# Side-chain swaps in a minibinder for RimM

The target is ribosome maturation factor RimM from Cytophagales.

Target sequence: MNIDSCYKIGLVLKPHGLKGEVTVSIDADCPNDFATLDAVFLSSNERLVPYFIQHVSVRGSKAFVKFEDVDSPEGAEEISKQAIYLPKTARPKSTRGEFYDDEITGFEVIDETAGTLGNVTEVMQAGANRLLVLMQGEKEVLIPVNSPFILSINKSKKRISVDLPEGFLDI

Starting binder: SRRKKKEIFRMIAEIRRKLPIVPPEDRRKYRASLVLFAYKFMQGKPYNLDEVIELLKAMIRAIEERDFRRSGELKDELFRLAMQ

The predicted pose of the binder on its target:
Amino acid sequence: MNIDSCYKIGLVLKPHGLKGEVTVSIDADCPNDFATLDAVFLSSNERLVPYFIQHVSVRGSKAFVKFEDVDSPEGAEEISKQAIYLPKTARPKSTRGEFYDDEITGFEVIDETAGTLGNVTEVMQAGANRLLVLMQGEKEVLIPVNSPFILSINKSKKRISVDLPEGFLDI
Amino acid sequence: SRRKKKEIFRMIAEIRRKLPIVPPEDRRKYRASLVLFAYKFMQGKPYNLDEVIELLKAMIRAIEERDFRRSGELKDELFRLAMQ
């Protein structure tokens, strides 16, 4: 399983107790119900290693997790600080009108007035805001996702239609 | 007033042009603050225009002086205004 076919859902923080449990942080944008997971991948040295979940107790943005075959504080310490991944096939479908950030990377952005603006290179976070990042030639353009500027997102055509206010591209 | 609004847009454009002075790793956050503020301002969100003008002037000055601790604080204040 390579990392490009997976998505990150959290991080192992530290050992918890004497029997191999760990504290886990759950990423705020995790789309899964963490309490229902049977297995995850942990990232160590660019390798994804599968771990089966024996018990999980979710408390808000954190969880206490007992992994199978992690039975000591030393074993728990060995997996500490590792990122937690799931395969993309386990990801719930996005809600209507929304997409995961990695689904829209590479999409062509077309403005109703200015025409083709470029392709999405990434989605960045700015507090509670998501911004499309695209390159129009050498110029980096930022477009708020959670705004009325986005008219449509077409997965089949890999295209995003926008209607930017006059002067926006000069910012 | 219309004159103050035009001045604000002119200063936003000036900051955008001066972003190459800012360390490369920080430029995107500056641009994000400018874009989010400009979006709210274009939609008619009410601001104290004199306070915005003074904020943007101080930001331009801090960038020109390469006082990036100060310009970073002012960038964060602009972001907070956009989010209110």

Every structure and binding outcome here comes from prediction, with nothing measured in the laboratory.

## V35S, Y39E and M42L

Problem: What happens when the starting binder takes V35S, Y39E and M42L in helix 2?

Solution: The mutant is predicted to bind worse and is set aside. Originally, V35 rests against the target's L142, P144 and F168, Y39 against its S147, P148 and F149, and M42 against its P165. The mutant cannot be placed reliably on the target, so its contacts are unknown, and no single swap can be blamed.

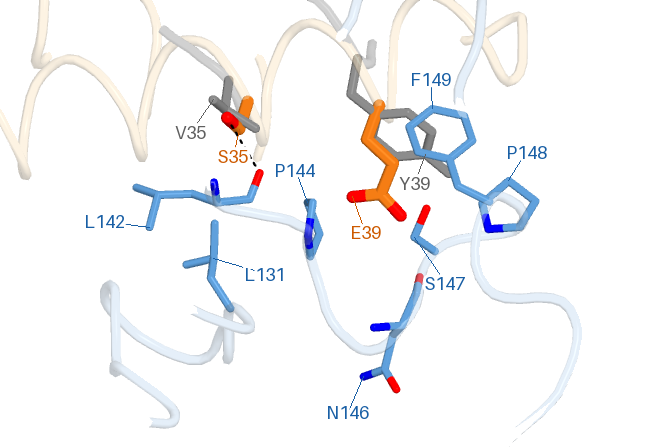
Binder swaps Y39E and V35S near target L142, P144 and F149, with old side chains gray, new ones orange and target residues blue. The close-ups each come from a single predicted structure, whose polar contacts are dashed; the discussion ignores those that don't recur across predictions.

## R31Y, M42Q and M83Y

Problem: How does the starting binder fare with R31Y and M42Q in helix 2, plus M83Y in helix 4?

Solution: Predicted affinity is about level, so the starting design stays. Y31 trades a salt bridge with target E140 for a hydrogen bond to its backbone, and adds contact with target V141 and I171. Q42 only grazes target P165, while Y83 adds a hydrogen bond to target N129. Gains and losses may cancel.

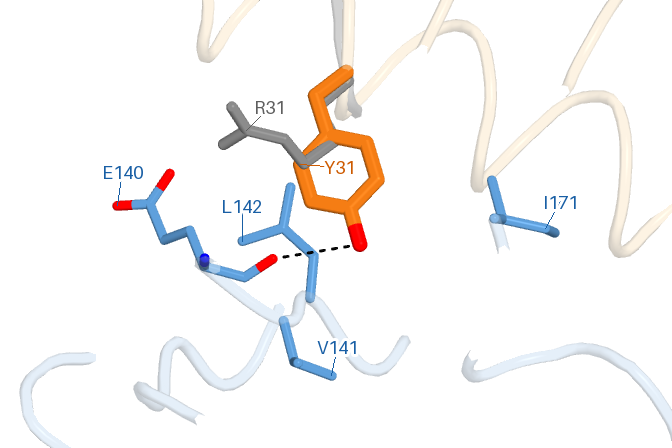
Binder swap R31Y beside target E140, V141, L142 and I171.

## A38L

Problem: What does A38L, a larger side chain in helix 2, do?

Solution: Predicted binding hardly changes, and A38 remains. Alanine just reaches target I171, whereas leucine lies against both I171 and F168. The added nonpolar contact brings no evident benefit.

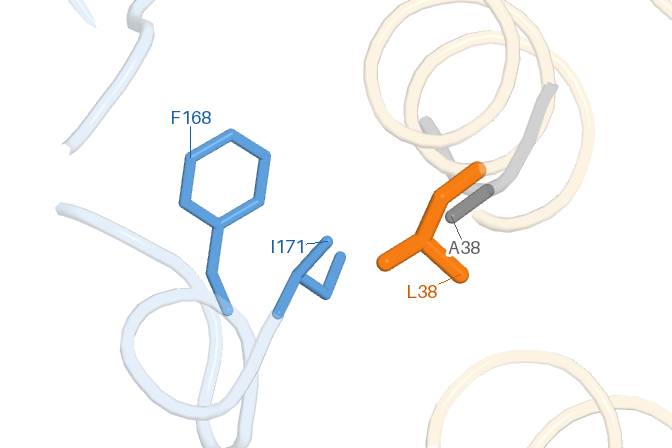
Binder swap A38L beside target F168 and I171.

## Y39S

Problem: How does Y39S in helix 2 compare with the starting binder?

Solution: This mutant is a far better predicted binder and becomes the best design so far. Tyrosine spans the target's loop residues S147, P148 and F149. Serine keeps only F149, while binder M42 gains contact with target F168. Removing the bulky ring may let the helix settle more comfortably. The earlier Y39E came with other swaps, so it cannot test that idea.

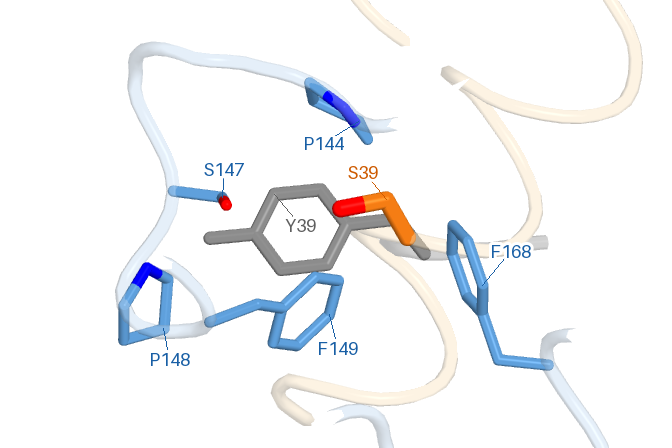
Binder swap Y39S near target S147, P148, F149 and F168.

## R28N

Problem: With S39 in place, what follows from R28N in helix 2?

Solution: Predicted affinity falls, so R28 is kept. Arginine forms salt bridges with the target's strand residues E122 and E140 and leans on its M124. The shorter, neutral asparagine retains only M124. Other contacts shift too, but the lost charge pairing is the likely cost.

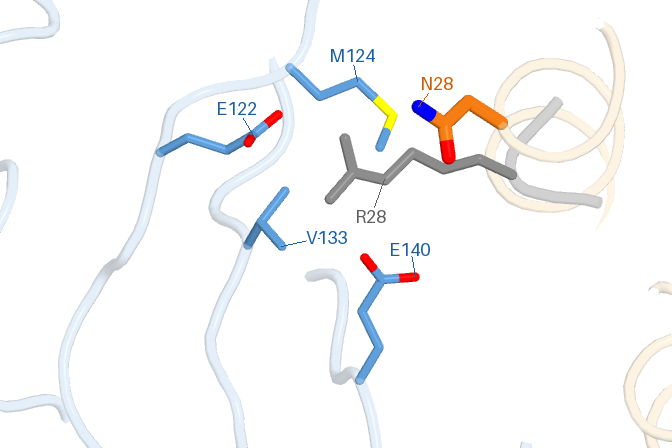
Binder swap R28N near target E122, M124 and E140.

## R16F

Problem: What is the effect of R16F in helix 1?

Solution: The swap is computed to be unfavorable and is dropped. Both side chains touch target I171, but phenylalanine cannot donate arginine's hydrogen bond to that residue's backbone. Binder R31 also loses its hydrogen bond to the target's E140 backbone and its contact with L142. Nonpolar contact alone seems insufficient here.

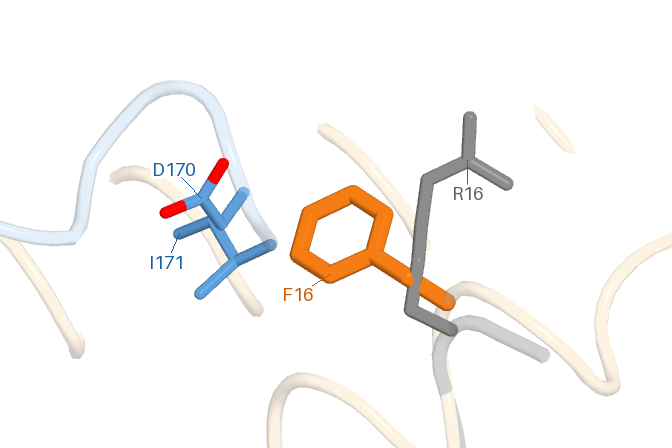
Binder swap R16F beside target D170 and I171.

## R28V

Problem: How does R28V, a small branched side chain in helix 2, perform?

Solution: It is inferior by the score, and R28 stays. Valine preserves contact with target M124 but forms neither salt bridge to E122 or E140. As with asparagine, this suggests that the acidic pair needs a positive partner.

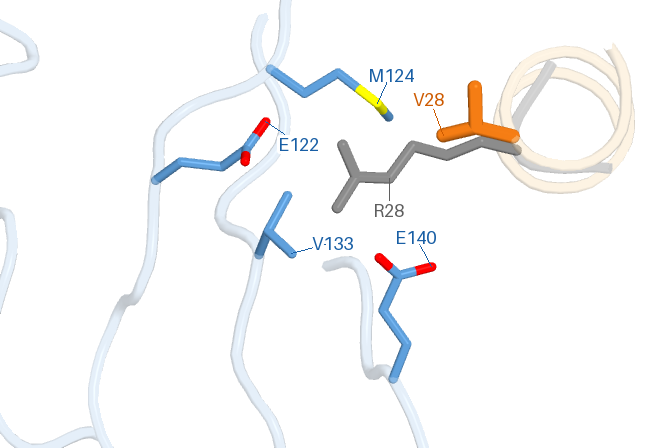
Binder swap R28V near target E122, M124 and E140.

## V35A

Problem: What does V35A in helix 2 do to the best design so far?

Solution: Predicted affinity falls sharply, so V35 is retained. Valine nestles among target L142, P144 and F168, which alanine scarcely reaches. Binder R31 also loses its hold on the target's E140 backbone and L142, although binder R16 picks up a hydrogen bond to that backbone. Removing two methyl groups probably leaves this hydrophobic patch underfilled.

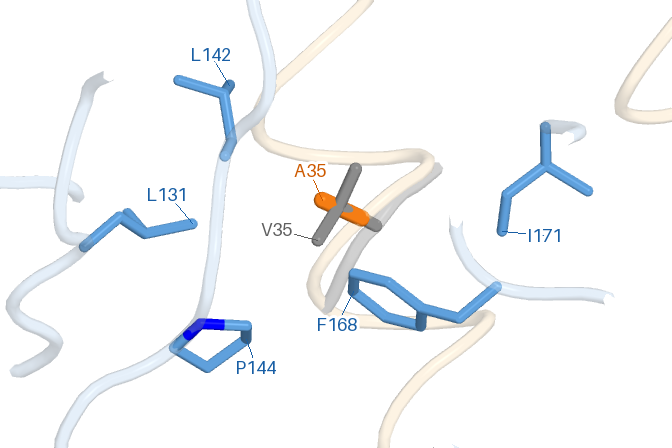
Binder swap V35A among target L131, L142, P144 and F168.

## R31H

Problem: What comes of R31H in helix 2?

Solution: The mutant is predicted to bind far better, and H31 is carried forward alongside S39. Arginine holds target E140 through a salt bridge and a backbone hydrogen bond. Histidine gives up both, stays against target L142 and hydrogen-bonds to the backbone of target I171. Binder R16 now bonds to the E140 backbone. The compact ring may suit this spot because it lets the two binder residues share these backbone partners.

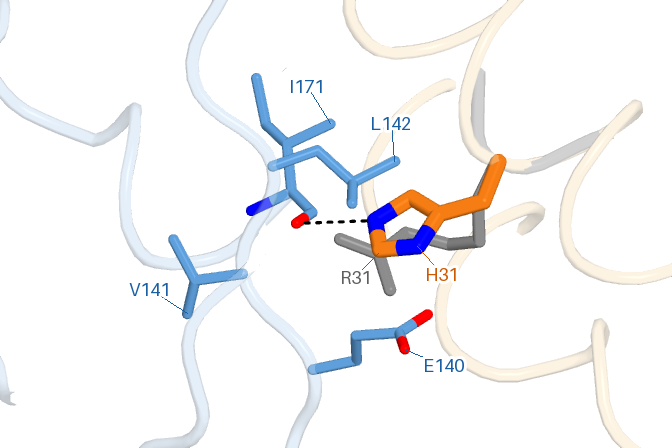
Binder swap R31H beside target E140, L142 and I171.

## R28E

Problem: How does the design respond to R28E, a charge reversal in helix 2?

Solution: It becomes a poorer predicted binder, and the swap is discarded. Contacts with target E122, E140 and M124 disappear, and glutamate pairs with target R47 instead. Repulsion from the acidic pair plausibly encourages a different pose.

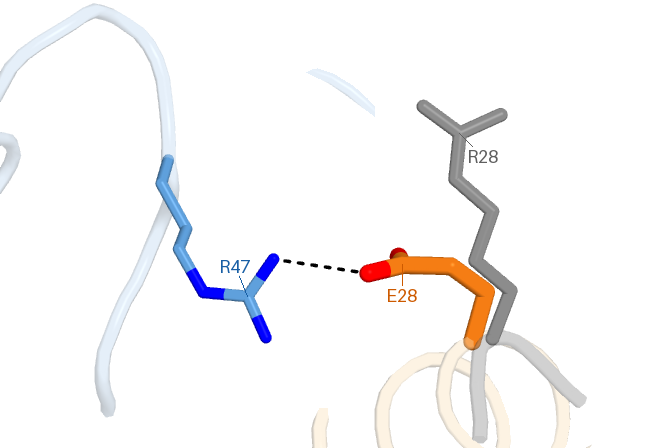
Binder swap R28E with target R47, the old binder superimposed on the new pose.

## M83E

Problem: What does M83E, near the end of helix 4, change?

Solution: The swap is computed to be roughly neutral, and M83 stays. Methionine rests on target N129, whereas glutamate only brushes A128 and N129. This contact appears to contribute little.

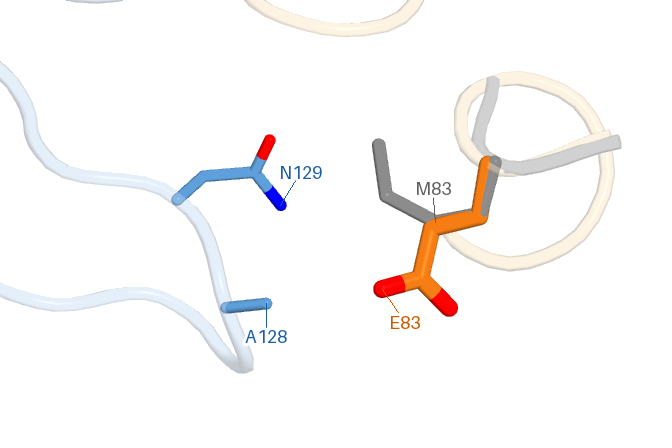
Binder swap M83E near target A128 and N129.

## H31N

Problem: How does H31N in helix 2 compare with the best design so far?

Solution: The mutant is predicted to bind worse, so H31 remains. Asparagine still touches target L142, but hydrogen-bonds to E140 instead of the I171 backbone. Elsewhere, binder R16 comes near the like-charged target K139, and binder F79 loses target A126. The bond to I171, which only histidine makes among the residues tried here, may be what matters.

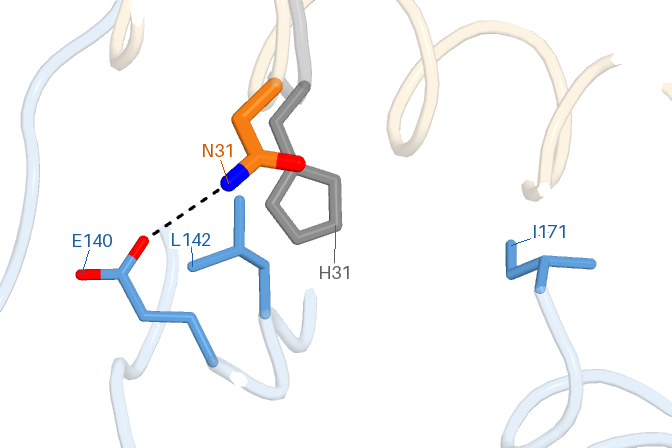
Binder swap H31N beside target E140, L142 and I171.

## F9I, I12L and L55M

Problem: What results from combining F9I and I12L in helix 1 with L55M in helix 3?

Solution: Predicted affinity rises, and all three swaps join the best design so far. I9 skims target I171, whereas F9 has no consistent target contact. Position 12 touches I171 before and after, and position 55 has no lasting contact in either form. Binder V35 and A38 now also meet I171, and binder A13 meets target D170. The fit around the end of the target chain may be snugger, but no swap can be credited individually.

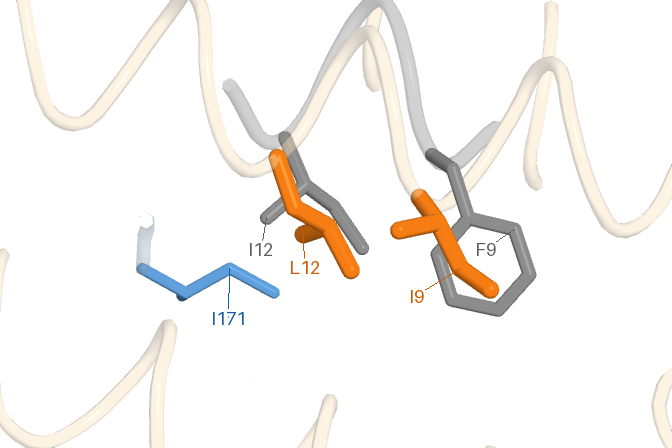
Binder swaps I12L and F9I near target I171.

## I9V

Problem: What happens when I9V shortens this helix 1 side chain?

Solution: The two designs are comparable by the score, so I9 is kept. Isoleucine lightly touches target I171, and valine makes similarly faint contact with G167 and I171. Neither appears to be an anchor.

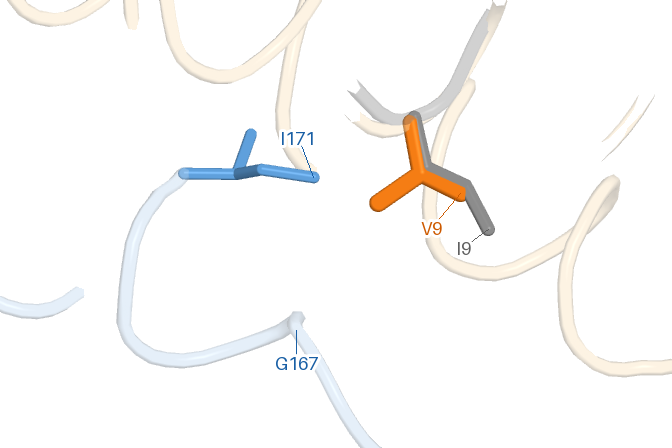
Binder swap I9V near target G167 and I171.

## M42W

Problem: How does M42W, a large aromatic ring in helix 2, fare?

Solution: Predicted binding is about the same, and M42 stays. Tryptophan keeps methionine's contacts with target P165 and F168 and adds G167 and I171. However, binder A38 loses target I171 and binder Q43 loses target F149, which may offset the gain.

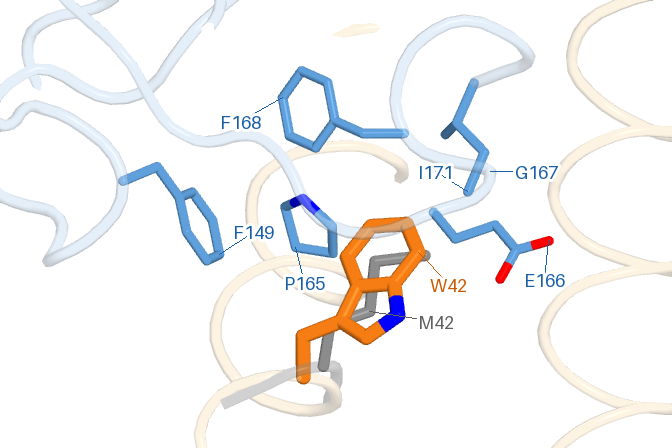
Binder swap M42W near target P165, G167, F168 and I171.

## I9L

Problem: What is the effect of I9L, which moves a side-chain branch in helix 1?

Solution: Predicted affinity holds roughly steady, and I9 remains. Leucine gives up the glancing contact with target I171, and binder A13 loses target D170. Both contacts seem dispensable.

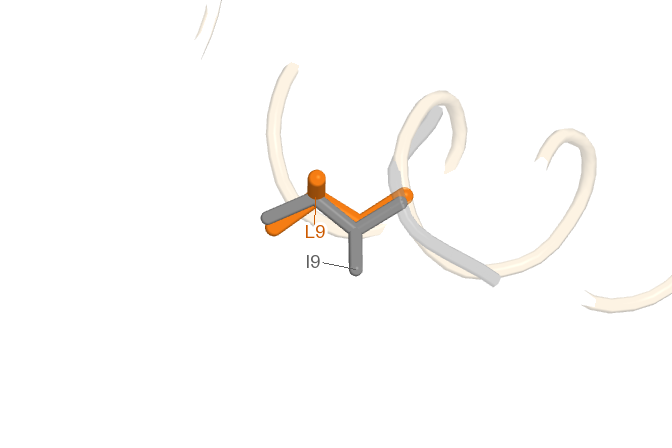
Binder swap I9L, with no target residue near enough to be drawn.

## What the predictions favor

The best design overall carries F9I, I12L, R31H, Y39S and L55M. It is predicted to bind far better than the start, with a confidently modelled interface.

Final binder: SRRKKKEIIRMLAEIRRKLPIVPPEDRRKYHASLVLFASKFMQGKPYNLDEVIEMLKAMIRAIEERDFRRSGELKDELFRLAMQ

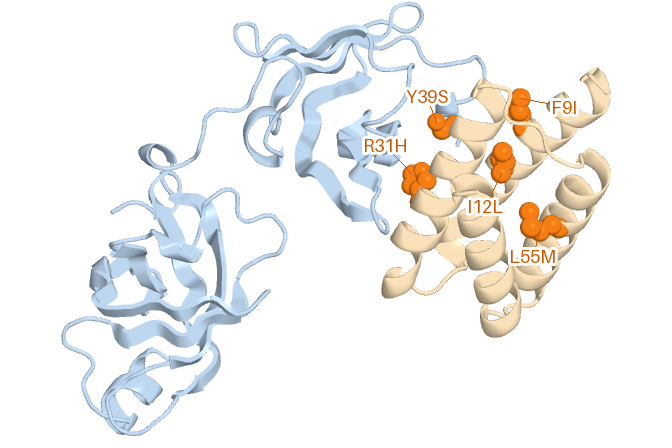
The whole final complex, with the target pale blue, the binder pale orange and side chains that differ from the start as orange spheres.

Binder helix 2 carries most of the interface. The predictions favor a long, positive R28 facing target E122 and E140, and a hydrophobic V35 filling the patch at target L142, P144 and F168. They also favor hydrogen-bond donors for the target's backbone: binder H31 for I171, and binder R16, from helix 1, for both E140 and I171. Beside target F149, a small serine at binder position 39 is much preferred to tyrosine. Binder I9, L12 and M55 are supported only as a group.

In the binder, the predictions argue against removing or reversing the charge at 28, shrinking 35 to alanine, placing phenylalanine at 16, or exchanging H31 for asparagine. Extra bulk at 38 or 42 adds contact without raising predicted affinity, while positions 9 and 83 tolerate the alternatives tried.